Target, antibiotic biosynthesis monooxygenase from Parachlamydiales: MFAVIYRGYVKTGCEAYYLECWTTVASYFVEECGALGSTLHKTDEGMWIAYSKWPDKATRDALWSSGKGEANAKLPLHVQEAINGLKLCLEEEKLLPEICMEVLEEIAPRRF

Starting binder, a nanobody (VHH) of 117 residues: QVQLQESGGGLVQAGGSLRLSCAASGSLADIAVVGWYRQAPGKQRELVAVIGITMANYADSVKGRFTISRDNAKNTVYLQMDSLRPEDTAVYYCNAVEKGINGDSYWGQGTQVTVSS

In silico complex, binder last:
């Protein structure tokens, strides 16, 4: 099982639009692309952090490997637009690299 | 590669209207989203409105007063600003993001809007 952390800072005034775009993308990835869950956080210091789980890294990477200038034909237009909206909202000078992780253990609440 | 140029700024009395234009040198068909930002003296640049292919969104401070629109035939994005207030005084910038997961971002030079009381 693969997990990834994305970290960054959202431009002033973009917070609601960023959340809308992130929710669109994350919902589609869970519902249609095999993602195993995603959670978006904001720290007390104002950093925005997303945690996402996948079956493996290759499954996640297939969605992010499109070349510049071409729409990803696997993603609906509204999802591709939301991905571009995320980029519009992020402080480009404060970008941080993703953190790729192997999931060693997970404790989850029981389902009834 | 896209170049953006803003126009339509100026001096207006409070309660007045202005329409800003963001003209693209290339086709808007290659652009996924366009945002209008503003920066008042001594303040951070802040998002005002954004338009994509399927949606538009607004900062709370401008909802109901500003309307963003897109004219693909003219390769131009507009910001209609009604009921202007002195606090809307700023340099207004357009920002565009290309289609594609790794699409580039481009900024215009800005246009000054001054709202007198």
């Amino acid at each position: 099982m693969f997990a990834v952390i994305y970290r960054g800072y959202v431009k002033t005034g973009c917070e609601a639009y960023y959340l809308e775009c992130w929710t669109t993308v994350a919902s589609y990835f869970v519902e249609e692309c095999g993602a195993l869950g995603s959670t978006l956080h904001k720290t007390d210091e104002g950093m925005w952090i997303a945690y996402s789980k996948w079956p493996d890294k290759a499954t996640r990477d297939a969605l992010w490997s499109s070349g510049k200038g071409e729409a990803n034909a696997k993603l609906p237009l509204h999802v591709q637009e939301a991905i571009n909206g995320l980029k519009l909202c992020l402080e480009e000078e404060k970008l941080l690299p993703e953190i790729c992780m192997e999931v060693l253990e997970e404790i989850a609440p029981r389902r009834f | 590669q896209v170049q953006l140029q803003e126009s339509g700024g100026g001096l207006v009395q409070a309660g007045g209207s202005l329409r800003l234009s963001c003209a693209a040198s290339g086709s808007l068909a290659d652009i996924a989203v366009v945002g209008w930002y503003r920066q008042a003296p001594g303040k951070q640049r802040e998002l005002v409105a954004v338009i994509g292919i399927t949606m538009a969104n607004y900062a709370d401070s401008v909802k109901g007063r500003f309307t963003i629109s897109r004219d693909n035939a003219k390769n131009t994005v507009y910001l209609q600003m009604d009921s202007l207030r002195p606090e809307d005084t700023a340099v207004y910038y357009c920002n565009a993001v290309e289609k594609g997961i790794n699409g580039d971002s481009y900024w215009g030079q800005g246009t000054q809007v001054t709202v007198s009381s």

The site was largely helical, with flanking loops. The binder's framework met target Lys11 to Cys14, and CDR2 lay against target Tyr17, Glu20, Leu77 and Glu81. CDR1 and CDR3 shared target Asn84 and Leu88, with CDR3 also reaching Trp64, Ile83 and Lys87. Residues are numbered sequentially along each chain, not by an antibody scheme. All structures and binding outcomes here were predicted computationally, and none was measured in an assay.

Asn57Phe, in CDR2, was a probable improvement on the starting design. The asparagine had rested on target Tyr17 and hydrogen-bonded to Glu20. Phenylalanine gave up that bond but covered both Ala16 and Tyr17, suggesting that this patch favored a broad nonpolar face over a small amide. This design became the current lead.

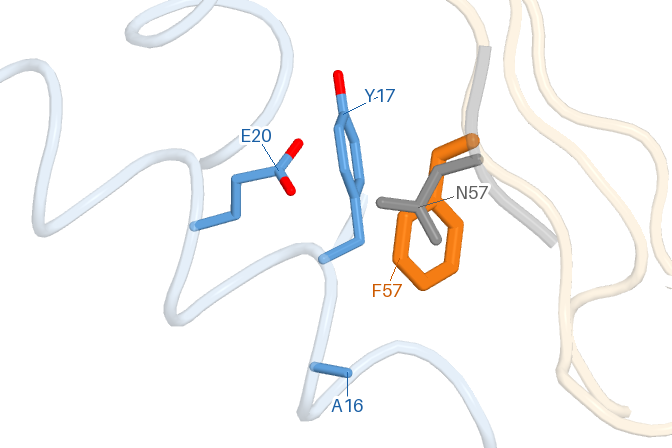
Asn57Phe beside target Ala16, Tyr17 and Glu20, with the old side chain gray, the new one orange and target residues blue. In every panel, a dashed line is a polar contact in that particular model; some don't hold up in repeat predictions, and the text doesn't count them.

The Asn102Ser variant, altered in CDR3, was predicted to bind worse than the current lead and was dropped. Asparagine had only grazed target Lys87, while serine brushed Gly69, Glu70 and Lys87. Such marginal contacts did not explain the decline.

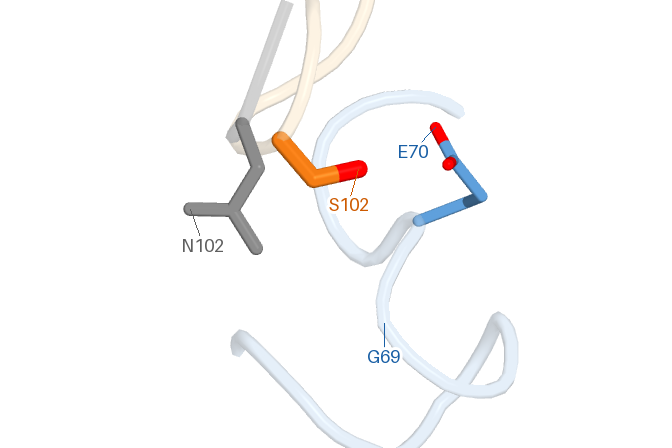
Asn102Ser with target Gly69 and Glu70.

In silico, the affinity of the CDR3 design combining Gly100Glu and Ser105Asn declined relative to the current lead. Glu100 lay against target Lys68 and Gly69, and its backbone bonded to Lys87 where the glycine's had bonded to Asn84. Asn105 kept the serine's hydrogen bond to target Glu92 and added packing there. Binder Glu98 lost its backbone bond to target Asn84, hinting at a shifted loop, but neither substitution could be singled out.

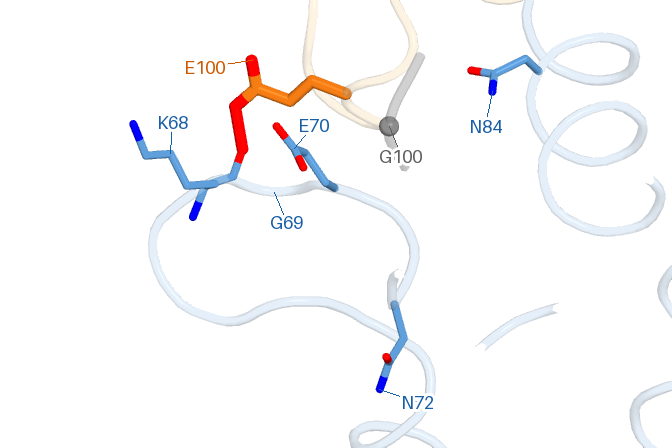
Gly100Glu with target Lys68, Gly69, Glu70, Asn72 and Asn84.

With Val97Tyr, in CDR3, the binder likely ranked far below the current lead. Valine had nestled among target Asn84, Lys87 and Leu88. Tyrosine kept the latter two and added hydrogen bonds to Glu92 and the Lys87 backbone, but left Asn84. Binder Val33 also lost target Leu88, and binder Gly103 its bond to target Lys87. The ring was probably too large to fit without disturbing its neighbors.

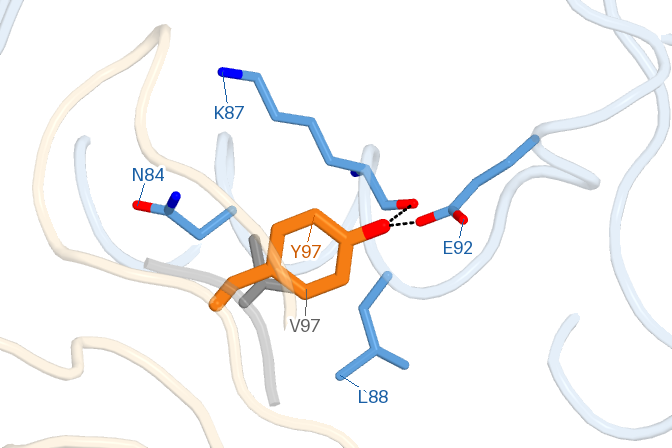
Val97Tyr with target Asn84, Lys87, Leu88 and Glu92.

Carrying Gly52Tyr, in CDR2, the binder was expected to fall sharply in affinity. The glycine had made only slight contact with target Glu81, and the tyrosine design could not be placed with confidence. Lack of room for a ring was plausible, but no reliable contacts were available to confirm it.

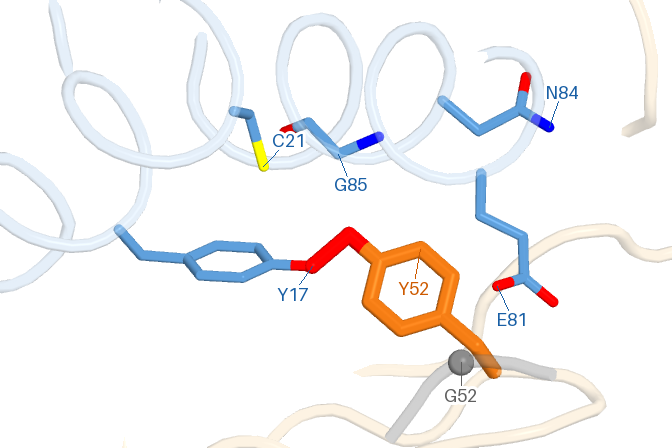
Gly52Tyr with target Tyr17, Cys21, Glu81, Asn84 and Gly85.

Applied to the current lead, Gly100Leu was predicted to be detrimental to binding. Leucine packed against target Glu70 and, like glutamate before it, moved the backbone bond from Asn84 to Lys87. Binder Val97 and Glu98 both lost target Asn84, and binder Trp107 lost its bond to target Glu92. Since this substitution came alone, it suggested that glycine allowed a loop shape that side chains disrupted.

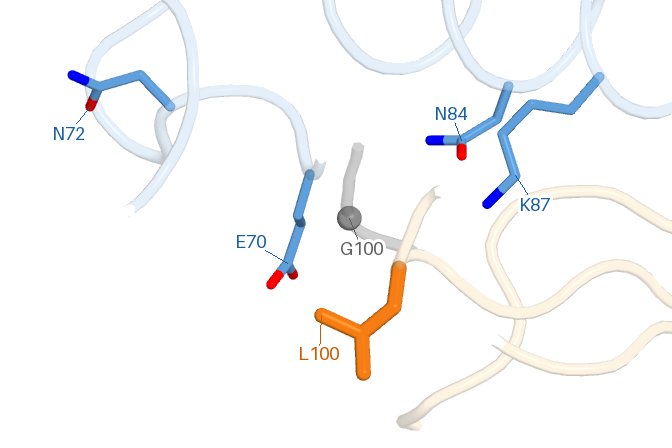
Gly100Leu with target Glu70, Asn72, Asn84 and Lys87.

Ile101His, in CDR3, was a probable impairment. In the current lead, isoleucine packed against target Trp64 and Asn72, whereas histidine retained only Trp64. A flat, polar imidazole may have suited the tryptophan's surroundings less well than a branched hydrocarbon.

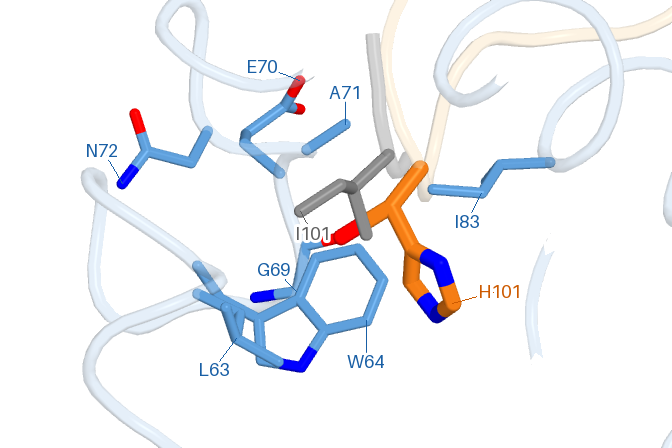
Ile101His with target Leu63, Trp64, Gly69, Glu70, Ala71, Asn72 and Ile83.

The variant with Val97Thr and Asp104Asn, both in CDR3, was modelled as a much weaker binder. Threonine kept target Lys87 but lost Asn84 and Leu88. Asp104 had been only loosely near target Lys87, and Asn104 found no stable partner. In the framework, binder Leu47 lost its backbone bond to target Thr12. A hydroxyl in place of a methyl beside target Leu88 was a plausible cost, although the removed charge could also have mattered.

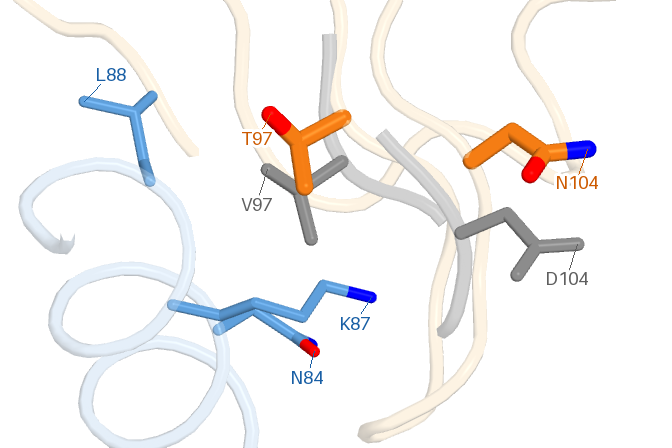
Val97Thr and Asp104Asn with target Asn84, Lys87 and Leu88.

The computed affinity of the Ile53Thr variant, altered in CDR2, was on par with the current lead, which was retained. Threonine gave up packing on target Leu77, kept the backbone bond to Glu81 and added a side-chain bond to the same glutamate. The polar gain apparently offset the nonpolar loss.

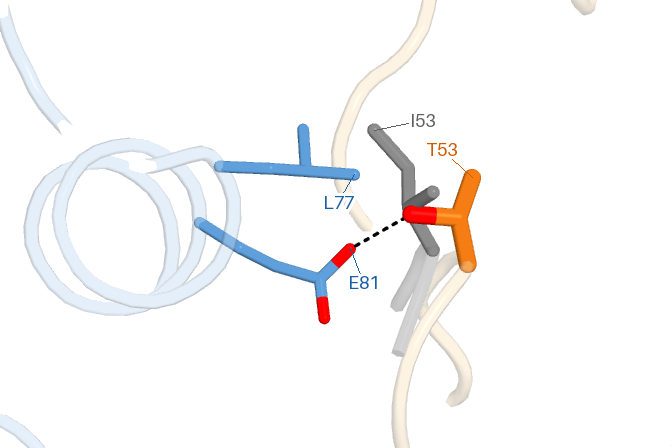
Ile53Thr with target Leu77 and Glu81.

With Val34Gln in CDR1 and Ile101Leu in CDR3, the binder likely ranked far below the current lead. Val34 had skimmed target Leu88, and glutamine made no lasting contact. Leu101 kept target Trp64, exchanged Asn72 for Ile83 and formed a backbone bond with Gly69. Binder Asn102 engaged target Lys68, while binder Val97 and Glu98 lost target Asn84. CDR3 appeared to have rearranged, but either substitution could have been responsible.

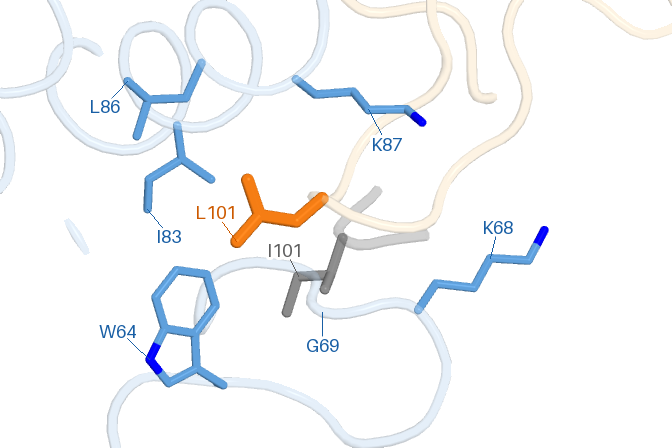
Ile101Leu with target Trp64, Lys68, Gly69, Ile83, Leu86 and Lys87, with the old binder laid onto the new pose.

Given Asn95Arg and Ser105Gly, both in CDR3, the binder's affinity was expected to fall. Asn95 had lightly touched target Lys11 and Leu88. Arginine packed on Leu88 and formed a salt bridge with Glu92, but brought its positive charge close to Lys11. Gly105 lost the serine's hydrogen bond to target Glu92. Repulsion, the missing bond or both may have outweighed the new salt bridge.

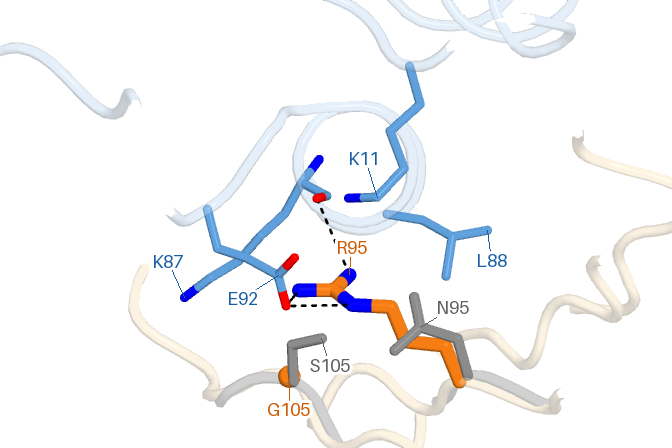
Asn95Arg and Ser105Gly with target Lys11, Lys87, Leu88 and Glu92.

Ile101Val was predicted to be neutral for binding and was not carried forward. Like histidine, valine kept target Trp64 and lost Asn72, yet it incurred no clear penalty. The Asn72 contact therefore seemed dispensable, and the branched, nonpolar character of the side chain more important.

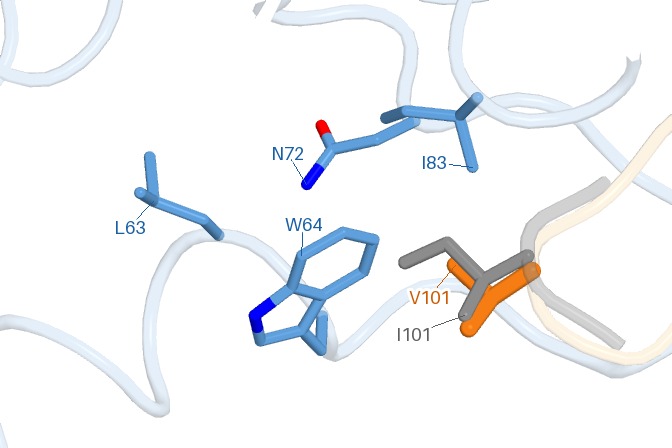
Ile101Val with target Leu63, Trp64, Asn72 and Ile83.

Glu98Pro with Gly100Thr, both in CDR3, was a probable impairment, and a large one. Both original residues had made backbone bonds to target Asn84. Proline, which has no amide hydrogen and restricts the backbone, merely grazed Asn84 and Lys87. Thr100 bonded to target Lys87, as the other replacements for this glycine had. A distorted loop was a reasonable inference, though the share of each substitution was unknown.

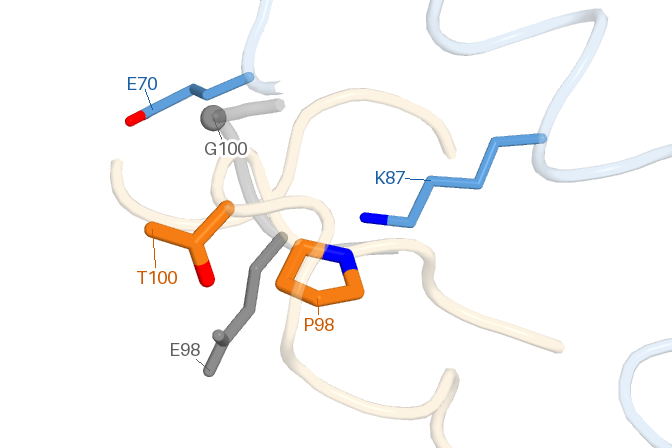
Gly100Thr and Glu98Pro with target Glu70 and Lys87, with the old binder laid onto the new pose.

The Gly35Ala variant, altered in CDR1, was predicted to bind worse and was dropped. The added methyl turned a faint contact with target Leu88 into real packing. However, binder Leu47 lost target Gly13 and its backbone bond to Thr12, and binder Val97 lost target Asn84. Even one methyl may have been enough to unseat the binder here.

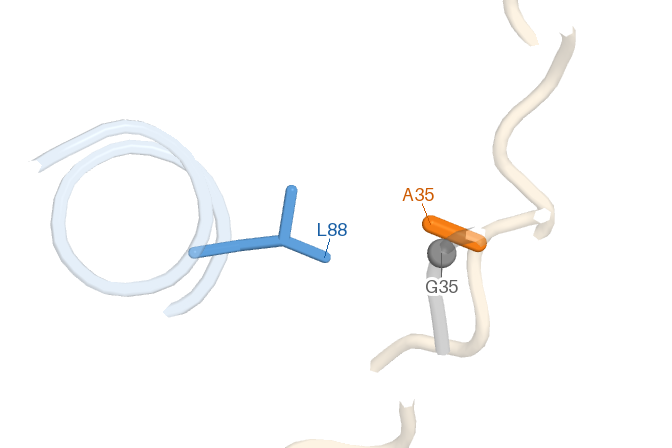
Gly35Ala with target Leu88.

In silico, the affinity of the Glu98Ile variant matched the current lead, which stayed in place. Isoleucine lost the backbone bond to target Asn84 and remained only lightly in touch with it, while binder Val33 traded target Leu88 for Glu81. Neither the glutamate's charge nor this one bond seemed essential, so the bond's loss alone was unlikely to explain the earlier declines.

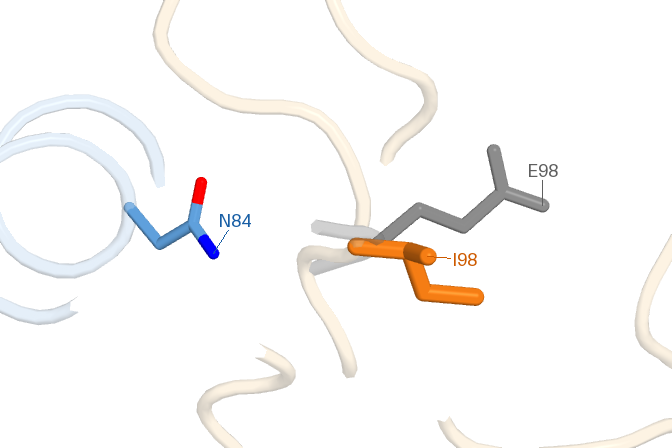
Glu98Ile with target Asn84.

With Met55Lys in CDR2 and Lys99Arg in CDR3, the binder likely ranked above the current lead. Methionine had packed on target Tyr17 and Glu81, whereas lysine formed a salt bridge with Glu20, the acid that binder position 57 no longer bonded. Arg99, like the lysine it replaced, stayed peripheral, brushing target Gln80 and Asn84. Binder Thr54 gained target His78, and binder Trp107 lost its bond to target Glu92. The salt bridge was an attractive explanation, but neither substitution was tested alone. Both were carried into the new lead.

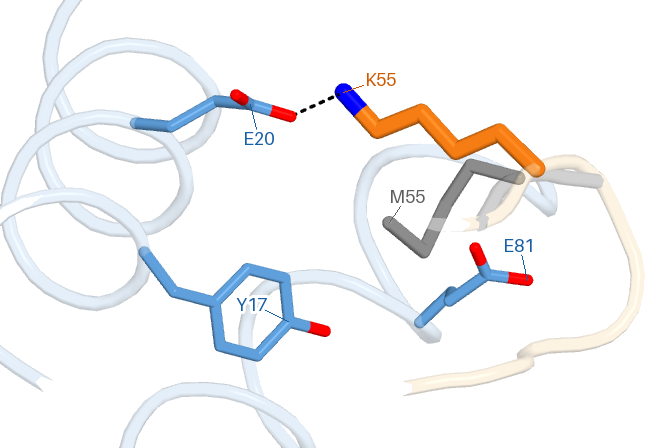
Met55Lys with target Tyr17, Glu20 and Glu81.

Carrying Ala32Gly, in CDR1, the binder was expected to rise in affinity. Alanine had packed against target Asn84, which glycine scarcely reached, and binder Thr54 lost target His78. These losses did not explain the gain, although relief of crowding or a freer backbone was conceivable. This design became the current lead.

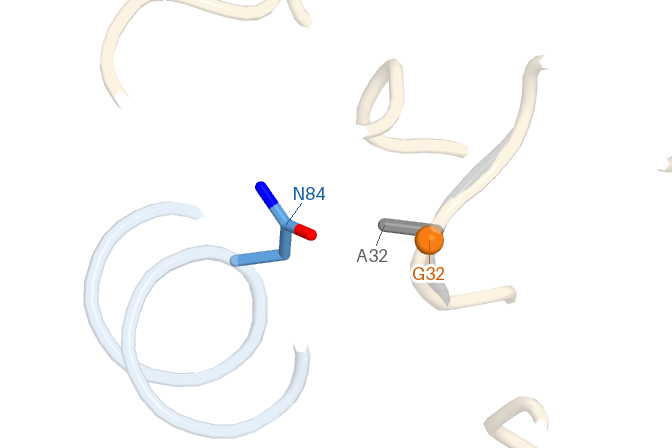
Ala32Gly with target Asn84.

Applied to this lead, Asn102Asp was predicted to be neutral for binding and was not adopted. The asparagine by then formed a hydrogen bond to the backbone of target Ser66. Aspartate lost it and sat loosely near Lys68 and Lys87, while binder Ile101 lost target Ile83. Weak attraction to the two lysines may have compensated.

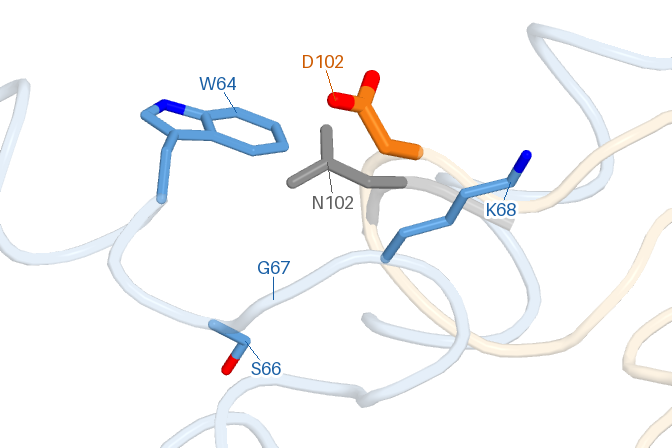
Asn102Asp with target Trp64, Ser66, Gly67 and Lys68.

The best design overall carried Ala32Gly, Met55Lys, Asn57Phe and Lys99Arg. It was predicted to bind far better than the starting design, with a confidently modelled interface.

Final binder: QVQLQESGGGLVQAGGSLRLSCAASGSLADIGVVGWYRQAPGKQRELVAVIGITKAFYADSVKGRFTISRDNAKNTVYLQMDSLRPEDTAVYYCNAVERGINGDSYWGQGTQVTVSS

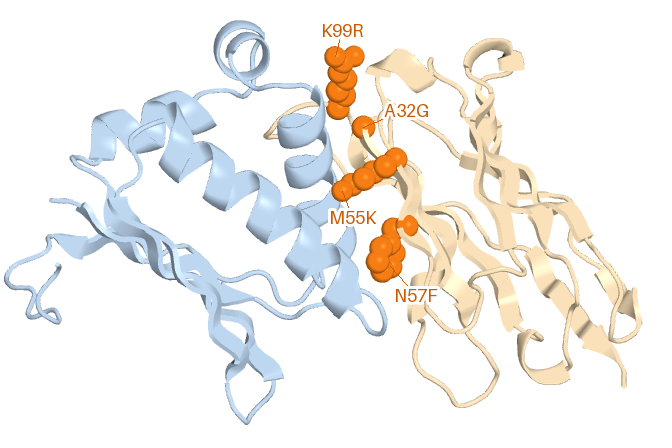
The final complex, with the target pale blue, the binder pale orange and the side chains that differ from the start as orange spheres.

The predictions favored a binder that fitted closely around target Asn84, Lys87 and Leu88, with a compact, nonpolar valine at position 97 and Val33 alongside. They favored glycine at binder positions 32, 35, 52 and 100, and a branched hydrocarbon, isoleucine or valine, at 101 against target Trp64. In CDR2, they favored an aromatic ring at 57 over target Ala16 and Tyr17 and, as tested together with Arg99, a lysine at 55 facing target Glu20. Binder residues 53 to 55 held target Glu81 through hydrogen bonds, and position 53 accepted isoleucine or threonine. Framework residues Tyr37, Gln44, Glu46 and Leu47, never varied, secured the stretch from target Lys11 to Cys14.

The predictions disfavored rings at binder positions 52 and 97, added side chains at 35 and 100, histidine at 101 and serine at 102, although aspartate was tolerated there. Threonine at 97, proline at 98 and arginine at 95, near target Lys11, were suspect but appeared only in paired substitutions. New contacts seldom helped predicted binding when they displaced existing ones around target Asn84 and Leu88.